# Fitting a Helical Minibinder to the Helicase RhlB

A histidine on a short helix marks one edge of the site studied here, on the ATP-binding domain of the ATP-dependent RNA helicase RhlB from Shewanella amazonensis. From there, the surface runs across several leucines to a glycine-rich turn. The starting design was a 66-residue minibinder that laid two helices over this site.

Target sequence: LPVLLEKKDIAGQAQTGTGKTLAFLVATFNHLLTTPVPEHRQLNQPRAIVMAPTRELAIQIAKDATLLSKHSGLKVGIVYGGEGYEAQRKVLDKGVDVLIGTTGRIIDYVRQGVINLGAIQAVVLDEADRMFDLGFIKDIRFLFNRMPGAKERLNMLFSATLSMKVQELAYDHMNDPVKV

Starting binder: MEKLKEQVLEILSIFLERNPESRQLAFNMTKEVVEIEAKYDEEQFKKELKKIIKEYEEFVKEVLNN

Backbone model:
């Protein structure tokens, strides 16, 4: 836990819990509030991205993030599949600081140019092993390759199992993460 | 449990915005929640969480008055 105060990357083996979500949201918000906004940042460039394997998890994370944002002015947005692509796109057009969503919908918006990941300063992968089981590993690598380099951002990964695939992703795209 | 989590998030939101000392309070509160969640079953966790909320609400009053 003290690692969050030091802004170090984290690969956590953890079950779902209230504390986990609080920890990564507090770390994300602290990082954005204490880090300068990237120069020339555009409206379609979120500063943080939180990826979840399911619509239900993304909705819960976004609810928590919205409450956490109440006094900071950081704008929280959520995207997920199965519902209004155009309606969610319109919300993104107004600009968001923290984008939370399912991997598939985020990829769709990145491929369409609706969002651009060039200003990302923090990344959270929640339930990474489940996203891999759903077949998203190549998609996650695609997203990482469109972000600033791993050393330019705070990276957090949480997984119930730190399988070889999860560890390989962390090695490839995170900056020497502390295992918790 | 959802109501208790909402109370925690409101307190943390206040702490994160103000200044370096109150951000430390946000991290301290989060650390305590993580620690009691790891230590106790759900019923005891709720009881301990209520104590944490009450304690940190006093710090909120001080932060808002400054």
């Amino acid at each position: 836990l003290p690692v969050l105060l030091e802004k170090k990357d984290i690969a956590g083996q953890a079950q779902t819990g209230t504390g986990k979500t609080l920890a990564f949201l507090v770390a994300t918000f602290n990082h954005l509030l204490t880090t300068p906004v990237p120069e020339h940042r555009q409206l379609n460039q979120p500063r943080a991205i939180v990826m979840a394997p399911t619509r239900e998890l993304a909705i819960q994370i976004a609810k928590d993030a919205t409450l956490l944002s109440k006094h900071s002015g950081l704008k929280v947005g959520i995207v997920y599949g199965g519902e209004g692509y155009e309606a969610q796109r319109k919300v993104l057009d107004k600009g968001v600081d923290v984008l939370i969503g399912t991997t598939g919908r985020i990829i769709d918006y990145v491929r369409q140019g609706v969002i651009n990941l060039g200003a990302i300063q923090a990344v959270v992968l929640d339930e990474a092993d489940r996203m891999f089981d759903l077949g998203f590993i190549k998609d996650i690598r695609f997203l990482f390759n469109r972000m600033p380099g791993a050393k330019e951002r705070l990276n957090m990964l949480f997984s119930a199992t730190l399988s070889m695939k999860v560890q390989e992703l962390a090695y490839d795209h995170m900056n020497d993460p502390v295992k918790v | 449990m959802e109501k208790l989590k909402e109370q925690v998030l409101e307190i943390l939101s206040i702490f994160l915005e103000r200044n370096p000392e109150s951000r430390q309070l946000a991290f301290n509160m989060t650390k305590e929640v993580v620690e009691i969640e790891a230590k106790y079953d759900e019923e005891q966790f709720k009881k301990e969480l209520k104590k944490i909320i009450k304690e940190y609400e006093e710090f909120v009053k001080e932060v808002l008055n400054n």

All structures and effects on binding described here came from computation, not from experiment. Each mutant was made from, and compared with, the baseline, meaning the best design up to that point.

## 1. L9T

In the L9T mutant, the binder's predicted hold on the target was weaker. L9, on the binder's first helix, had rested against target L22, D64, L67 and L68, whereas threonine reached only L67 and L68. The shorter, more polar side chain probably filled this leucine-lined patch less well, and the change was dropped.

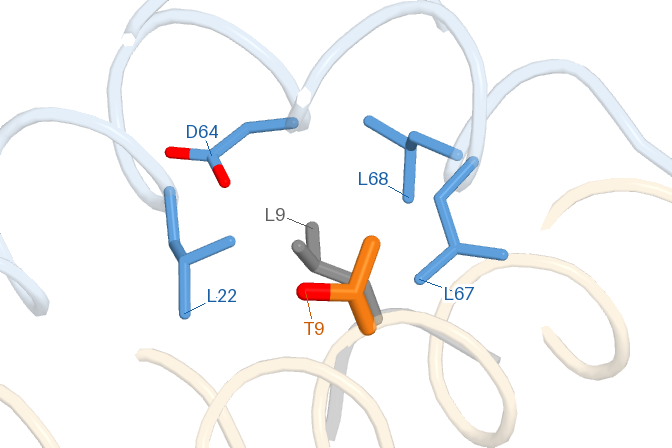
L9T beside target L22, D64, L67 and L68, with the old side chain in gray, the new one in orange and target residues in blue. Each close-up shows one of several predicted models, with close polar atoms joined by dashes; a bond that most other predictions lack is treated as absent in the text.

## 2. E17A

With E17A, modelled binding improved over the baseline. The first-helix glutamate had leaned on target H71 without forming a salt bridge. Alanine kept that contact and also met target S72, which suggested that a small, uncharged group sat more comfortably here. This mutant became the baseline.

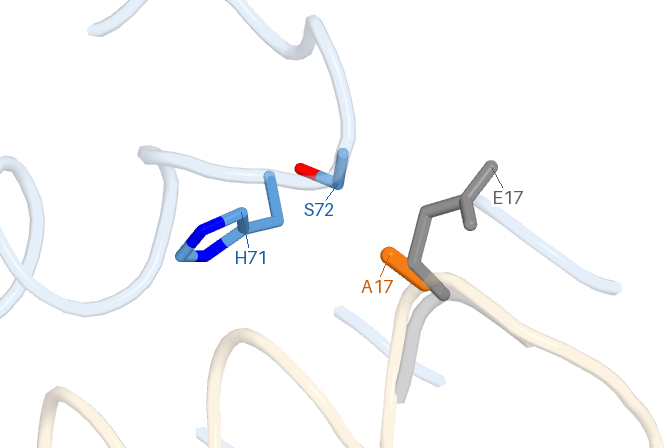
E17A with target H71 and S72.

## 3. E37V

When edited by E37V, the binder was predicted to bind less strongly. E37, on the second helix, had lain against target G17 and T18 and hydrogen-bonded to the backbone of T18 and G19. Valine merely grazed G19. Exposed backbone amides in such turns are natural partners for a carboxylate, so the lost bonds were the likely cost. E37 was retained.

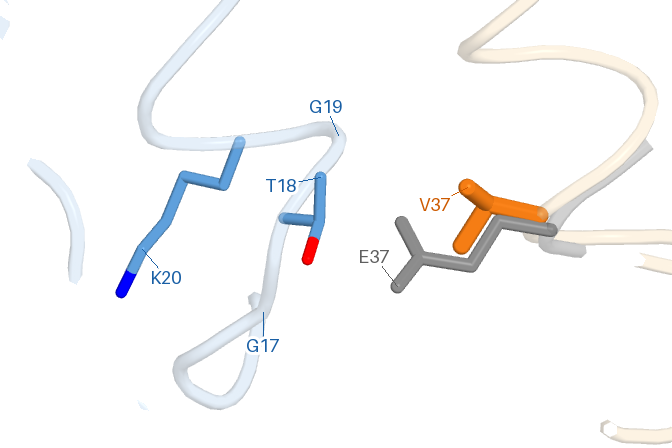
E37V at the target turn spanning G17 to K20.

## 4. T30V

The binder with T30V was expected to bind about as avidly as the baseline. Its second-helix threonine had touched target L1, L22 and A23. Valine, similar in shape but nonpolar, added target V26, while binder A17 lost touch with target S72. The hydroxyl seemed dispensable, but the baseline stood.

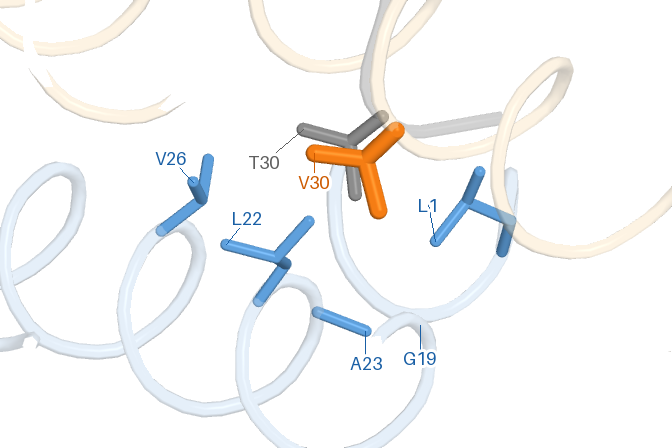
T30V among target L1, L22, A23 and V26.

## 5. S13H/L16V

Per the model, binding moved downward after S13H/L16V, both on the first helix. Binder S13 had hydrogen-bonded to the backbone of target L68, K70 and H71; histidine lay against L68 and K70 without those bonds. Meanwhile, valine at binder position 16 only brushed target L68, where leucine had packed. Either loss could have mattered, and neither change was kept.

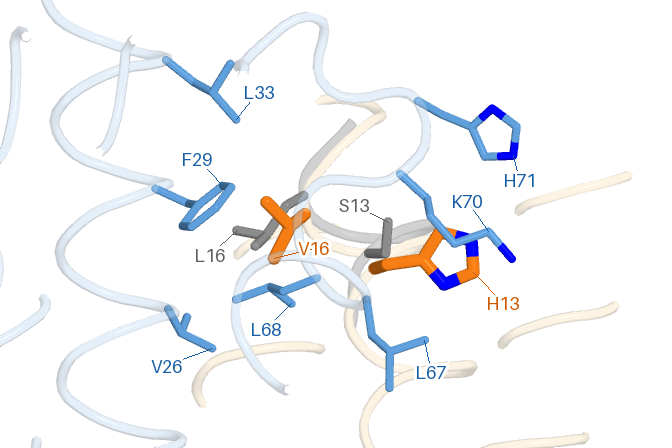
S13H/L16V near target V26, F29, L33, L68, K70 and H71.

## 6. E10Y/E37Y

In the E10Y/E37Y mutant, the predicted hold on the target was far weaker. The binder gave up both the first-helix salt bridge from E10 to target K70 and the bonds from E37 to the target backbone. No reliable bound arrangement emerged, so the tyrosines' contacts could not be read or the blame divided. The pair was discarded.

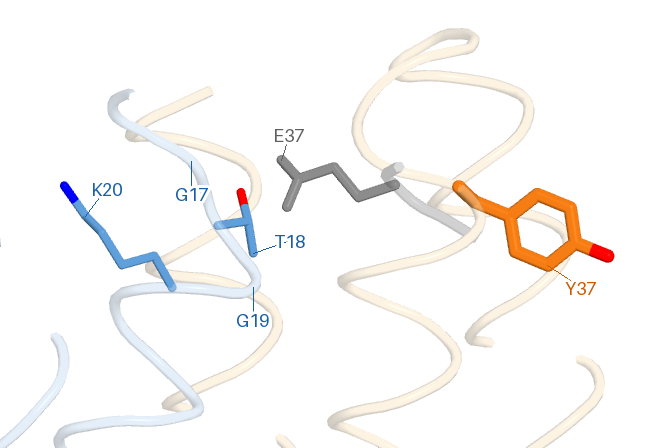
E37Y near target G17 to K20, with the mutant laid onto the earlier design's pose.

## 7. E37R

With E37R, computed binding deteriorated relative to the baseline. Arginine scarcely reached target T18 and G19 and made none of the glutamate's backbone hydrogen bonds. Because arginine donates hydrogen bonds, the result fitted the idea that this turn needed an acceptor, which length and polarity alone could not replace. The glutamate stayed.

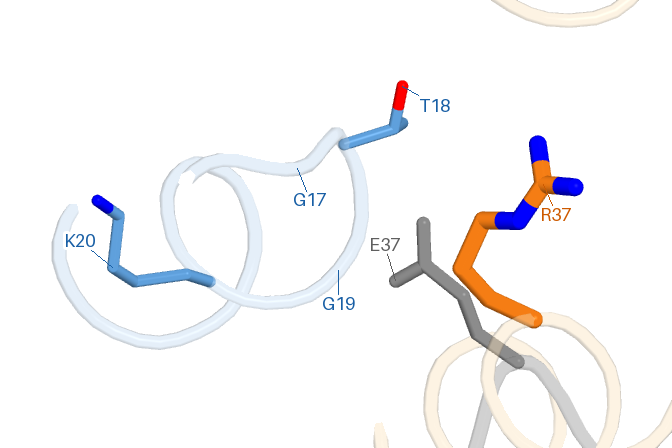
E37R beside target G17, T18, G19 and K20.

## 8. K31R

Edited by K31R, the binder was predicted to bind about as strongly as before. Both side chains reached from the second helix to target L1, and neither formed a salt bridge. One long, positively charged residue apparently served as well as the other, and lysine remained.

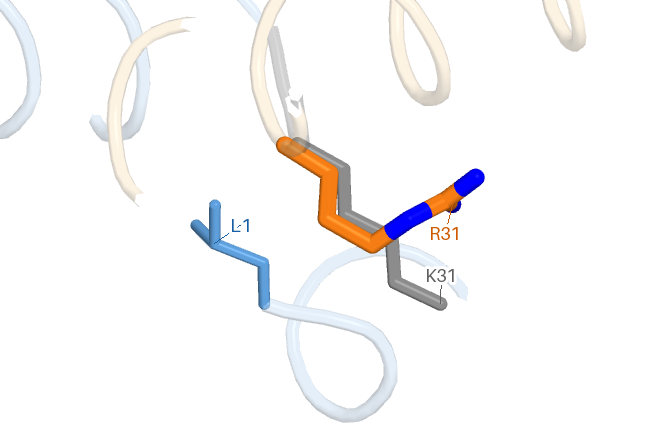
K31R next to target L1.

## 9. F27Y

The F27Y binder was expected to match the baseline in avidity. Phenylalanine, on the second helix, had contacted target L5, V26, A27 and N30, while tyrosine contacted P2 and L5. Elsewhere, binder K31 reached target P2, and binder E6 formed a salt bridge with target K63. These gains may have offset the losses. The change was not adopted.

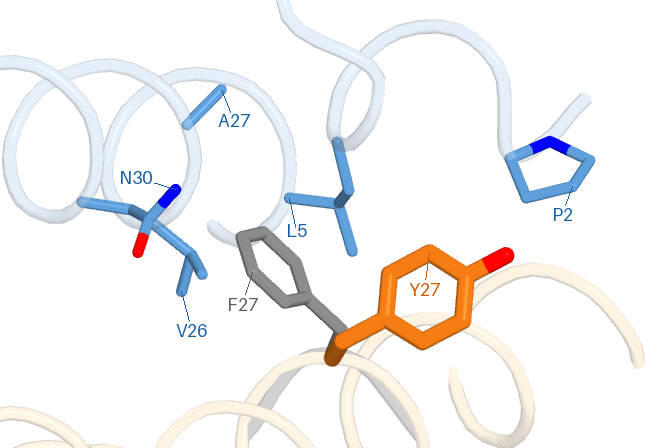
F27Y with target P2, L5, V26, A27 and N30.

## 10. L9F/S13T

After L9F/S13T, the model moved binding downward. Phenylalanine kept the leucine's partners and added target L25, and threonine preserved the serine's backbone hydrogen bonds. However, binder E10 lost its salt bridge to target K70, and binder I14 lost contact with target H71. The extra bulk may have disturbed the seating of the first helix, though neither change was tested alone. Both were set aside.

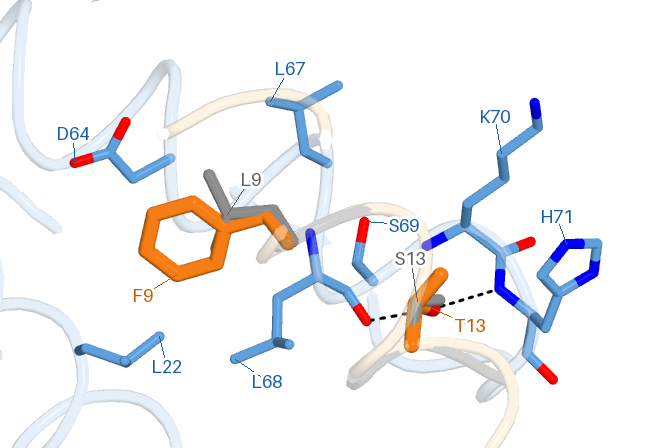
L9F/S13T against target L22, D64, L67, L68, K70 and H71.

## 11. S13Y/V33L

In the S13Y/V33L mutant, the modelled hold was weaker. Tyrosine lay against target L68, K70 and H71 but, like histidine earlier, lacked the serine's bonds to their backbone. On the binder's second helix, V33 had packed against target L22, which the replacing leucine hardly touched. Larger residues thus gave no evident advantage, and the baseline was unchanged.

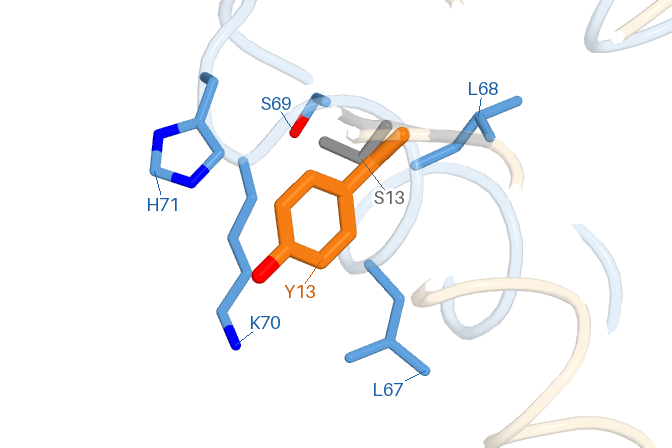
S13Y near target L67 to H71.

## 12. V8A/L12V

With V8A/L12V, predicted binding fell below the baseline. On the first helix, alanine lost the contact V8 had made with target L22, although valine at position 12 met target L22 and L68 more closely than leucine had. Binder L9 also lost target L22, and binder S13 lost its bond to the backbone of target K70. Shrinking both residues may have shifted their neighbors, and the pair was rejected.

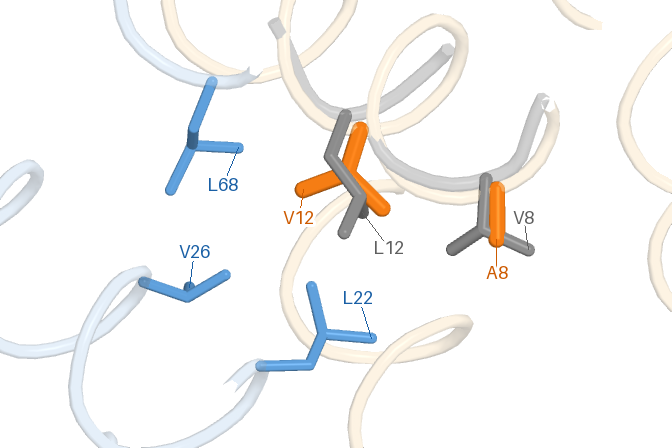
V8A/L12V beside target L22, V26 and L68.

## 13. E10V

When changed by E10V, the binder was predicted to bind about as strongly as the baseline. Valine gave up the salt bridge to target K70 and only skimmed target L67 and H71. Exposed salt bridges often contribute little because water competes for both partners, which may have been the case here. With nothing gained, E10 stayed.

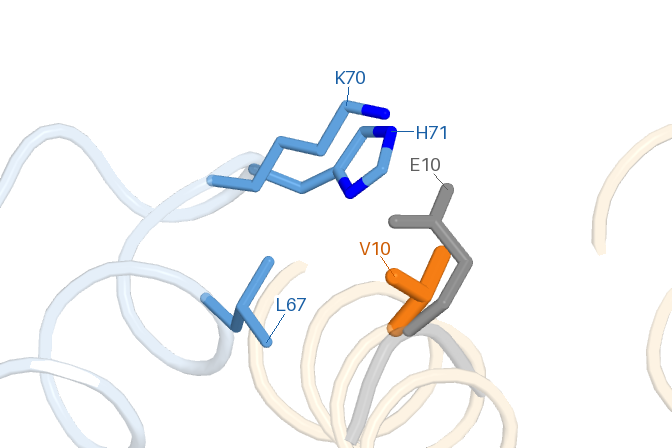
E10V with target L67, K70 and H71.

## 14. E21S/N66Q

The binder with E21S/N66Q was expected to bind more avidly than the baseline. Neither position, one on the second helix and the other at the binder's C-terminus, made steady contact with the target before or after. The contacts therefore did not explain the gain. Both changes joined E17A in the new baseline.

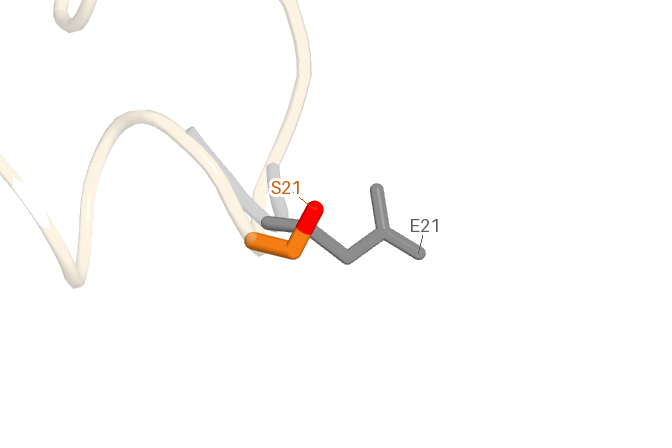
E21S, with no target residue close enough to be drawn.

## 15. V8A/T30V

Per the model, V8A/T30V moved binding neither clearly up nor down. Alanine again lost target L22, and valine again added target V26. Binder L12 settled against both, perhaps compensating. Since T30V alone had been neutral, V8A appeared tolerable, hinting that the loss in mutant 12 had involved L12V. The baseline was kept.

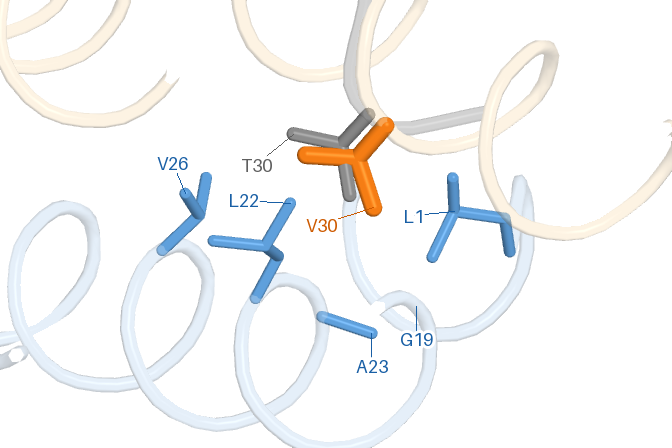
T30V beside target L1, G19, L22, A23 and V26.

## 16. E10D/E37F

In the E10D/E37F mutant, the predicted hold was far weaker. Aspartate kept the salt bridge to target K70 but lost the hydrogen bond to target H71. Phenylalanine covered target T18 and G19 without bonding to their backbone, and binder L9 lost contact with target L22. The single mutants at positions 10 and 37 made E37F the likelier cause, although it was not isolated. Neither change was carried forward.

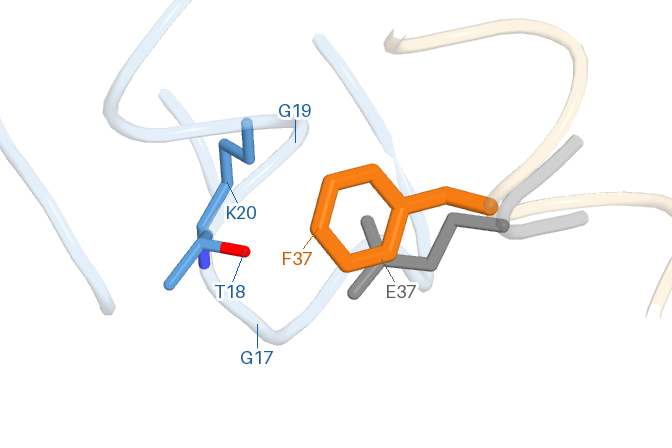
E37F over target G17, T18, G19 and K20.

## 17. F27L

With F27L, computed binding improved over the baseline. Leucine kept target L5 and N30 but gave up V26 and A27. In turn, binder T30 gained target L5 and V26, and binder L12 gained target L68. The smaller hydrophobic side chain may have let neighboring residues settle closer to the target. The change was kept.

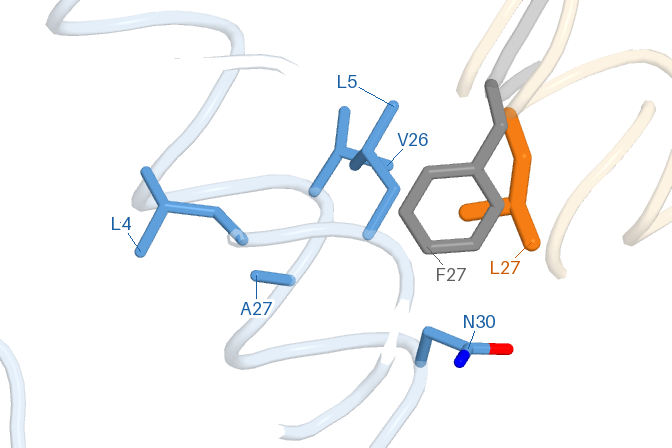
F27L among target L4, L5, V26, A27 and N30.

## What the target wanted from a binder

The best design carried E17A/E21S/F27L/N66Q. Its predicted binding was far better than that of the start, and its interface was modelled with confidence.

Final binder: MEKLKEQVLEILSIFLARNPSSRQLALNMTKEVVEIEAKYDEEQFKKELKKIIKEYEEFVKEVLNQ

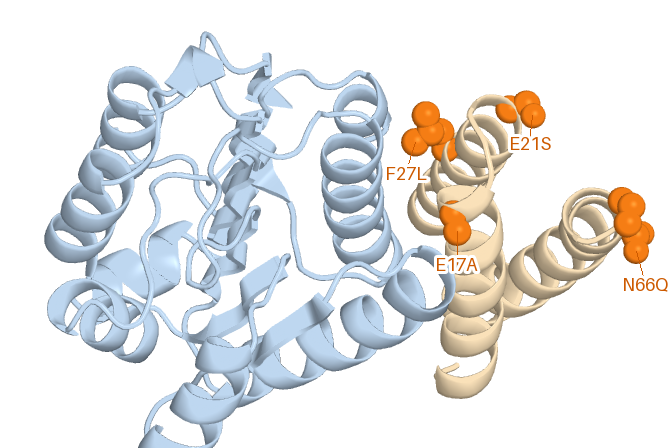
The final complex, with the target in pale blue, the binder in pale orange and side chains that differ from the start as orange spheres.

The predictions favored a hydrophobic center flanked by hydrogen bonds to the target's backbone. In the center, binder L9 spanned target L22, L67 and L68, supported by binder L12, L16, T30 and V33. At one flank, binder E37 bonded to the backbone of target T18 and G19, and every mutant that replaced it fared worse. At the other, binder S13 bonded to the backbone of target L68, K70 and H71, although its replacements were tested only alongside other changes.

Smaller side chains were favored at two binder positions: alanine at 17, against target H71 and S72, and leucine at 27, against target L5 and N30. Binder positions 10, 30 and 31 each tolerated a substitution without benefit. The predictions argued against a short polar residue at binder position 9, against hydrophobic or positive residues at 37 and, less firmly, against bulky rings at 13.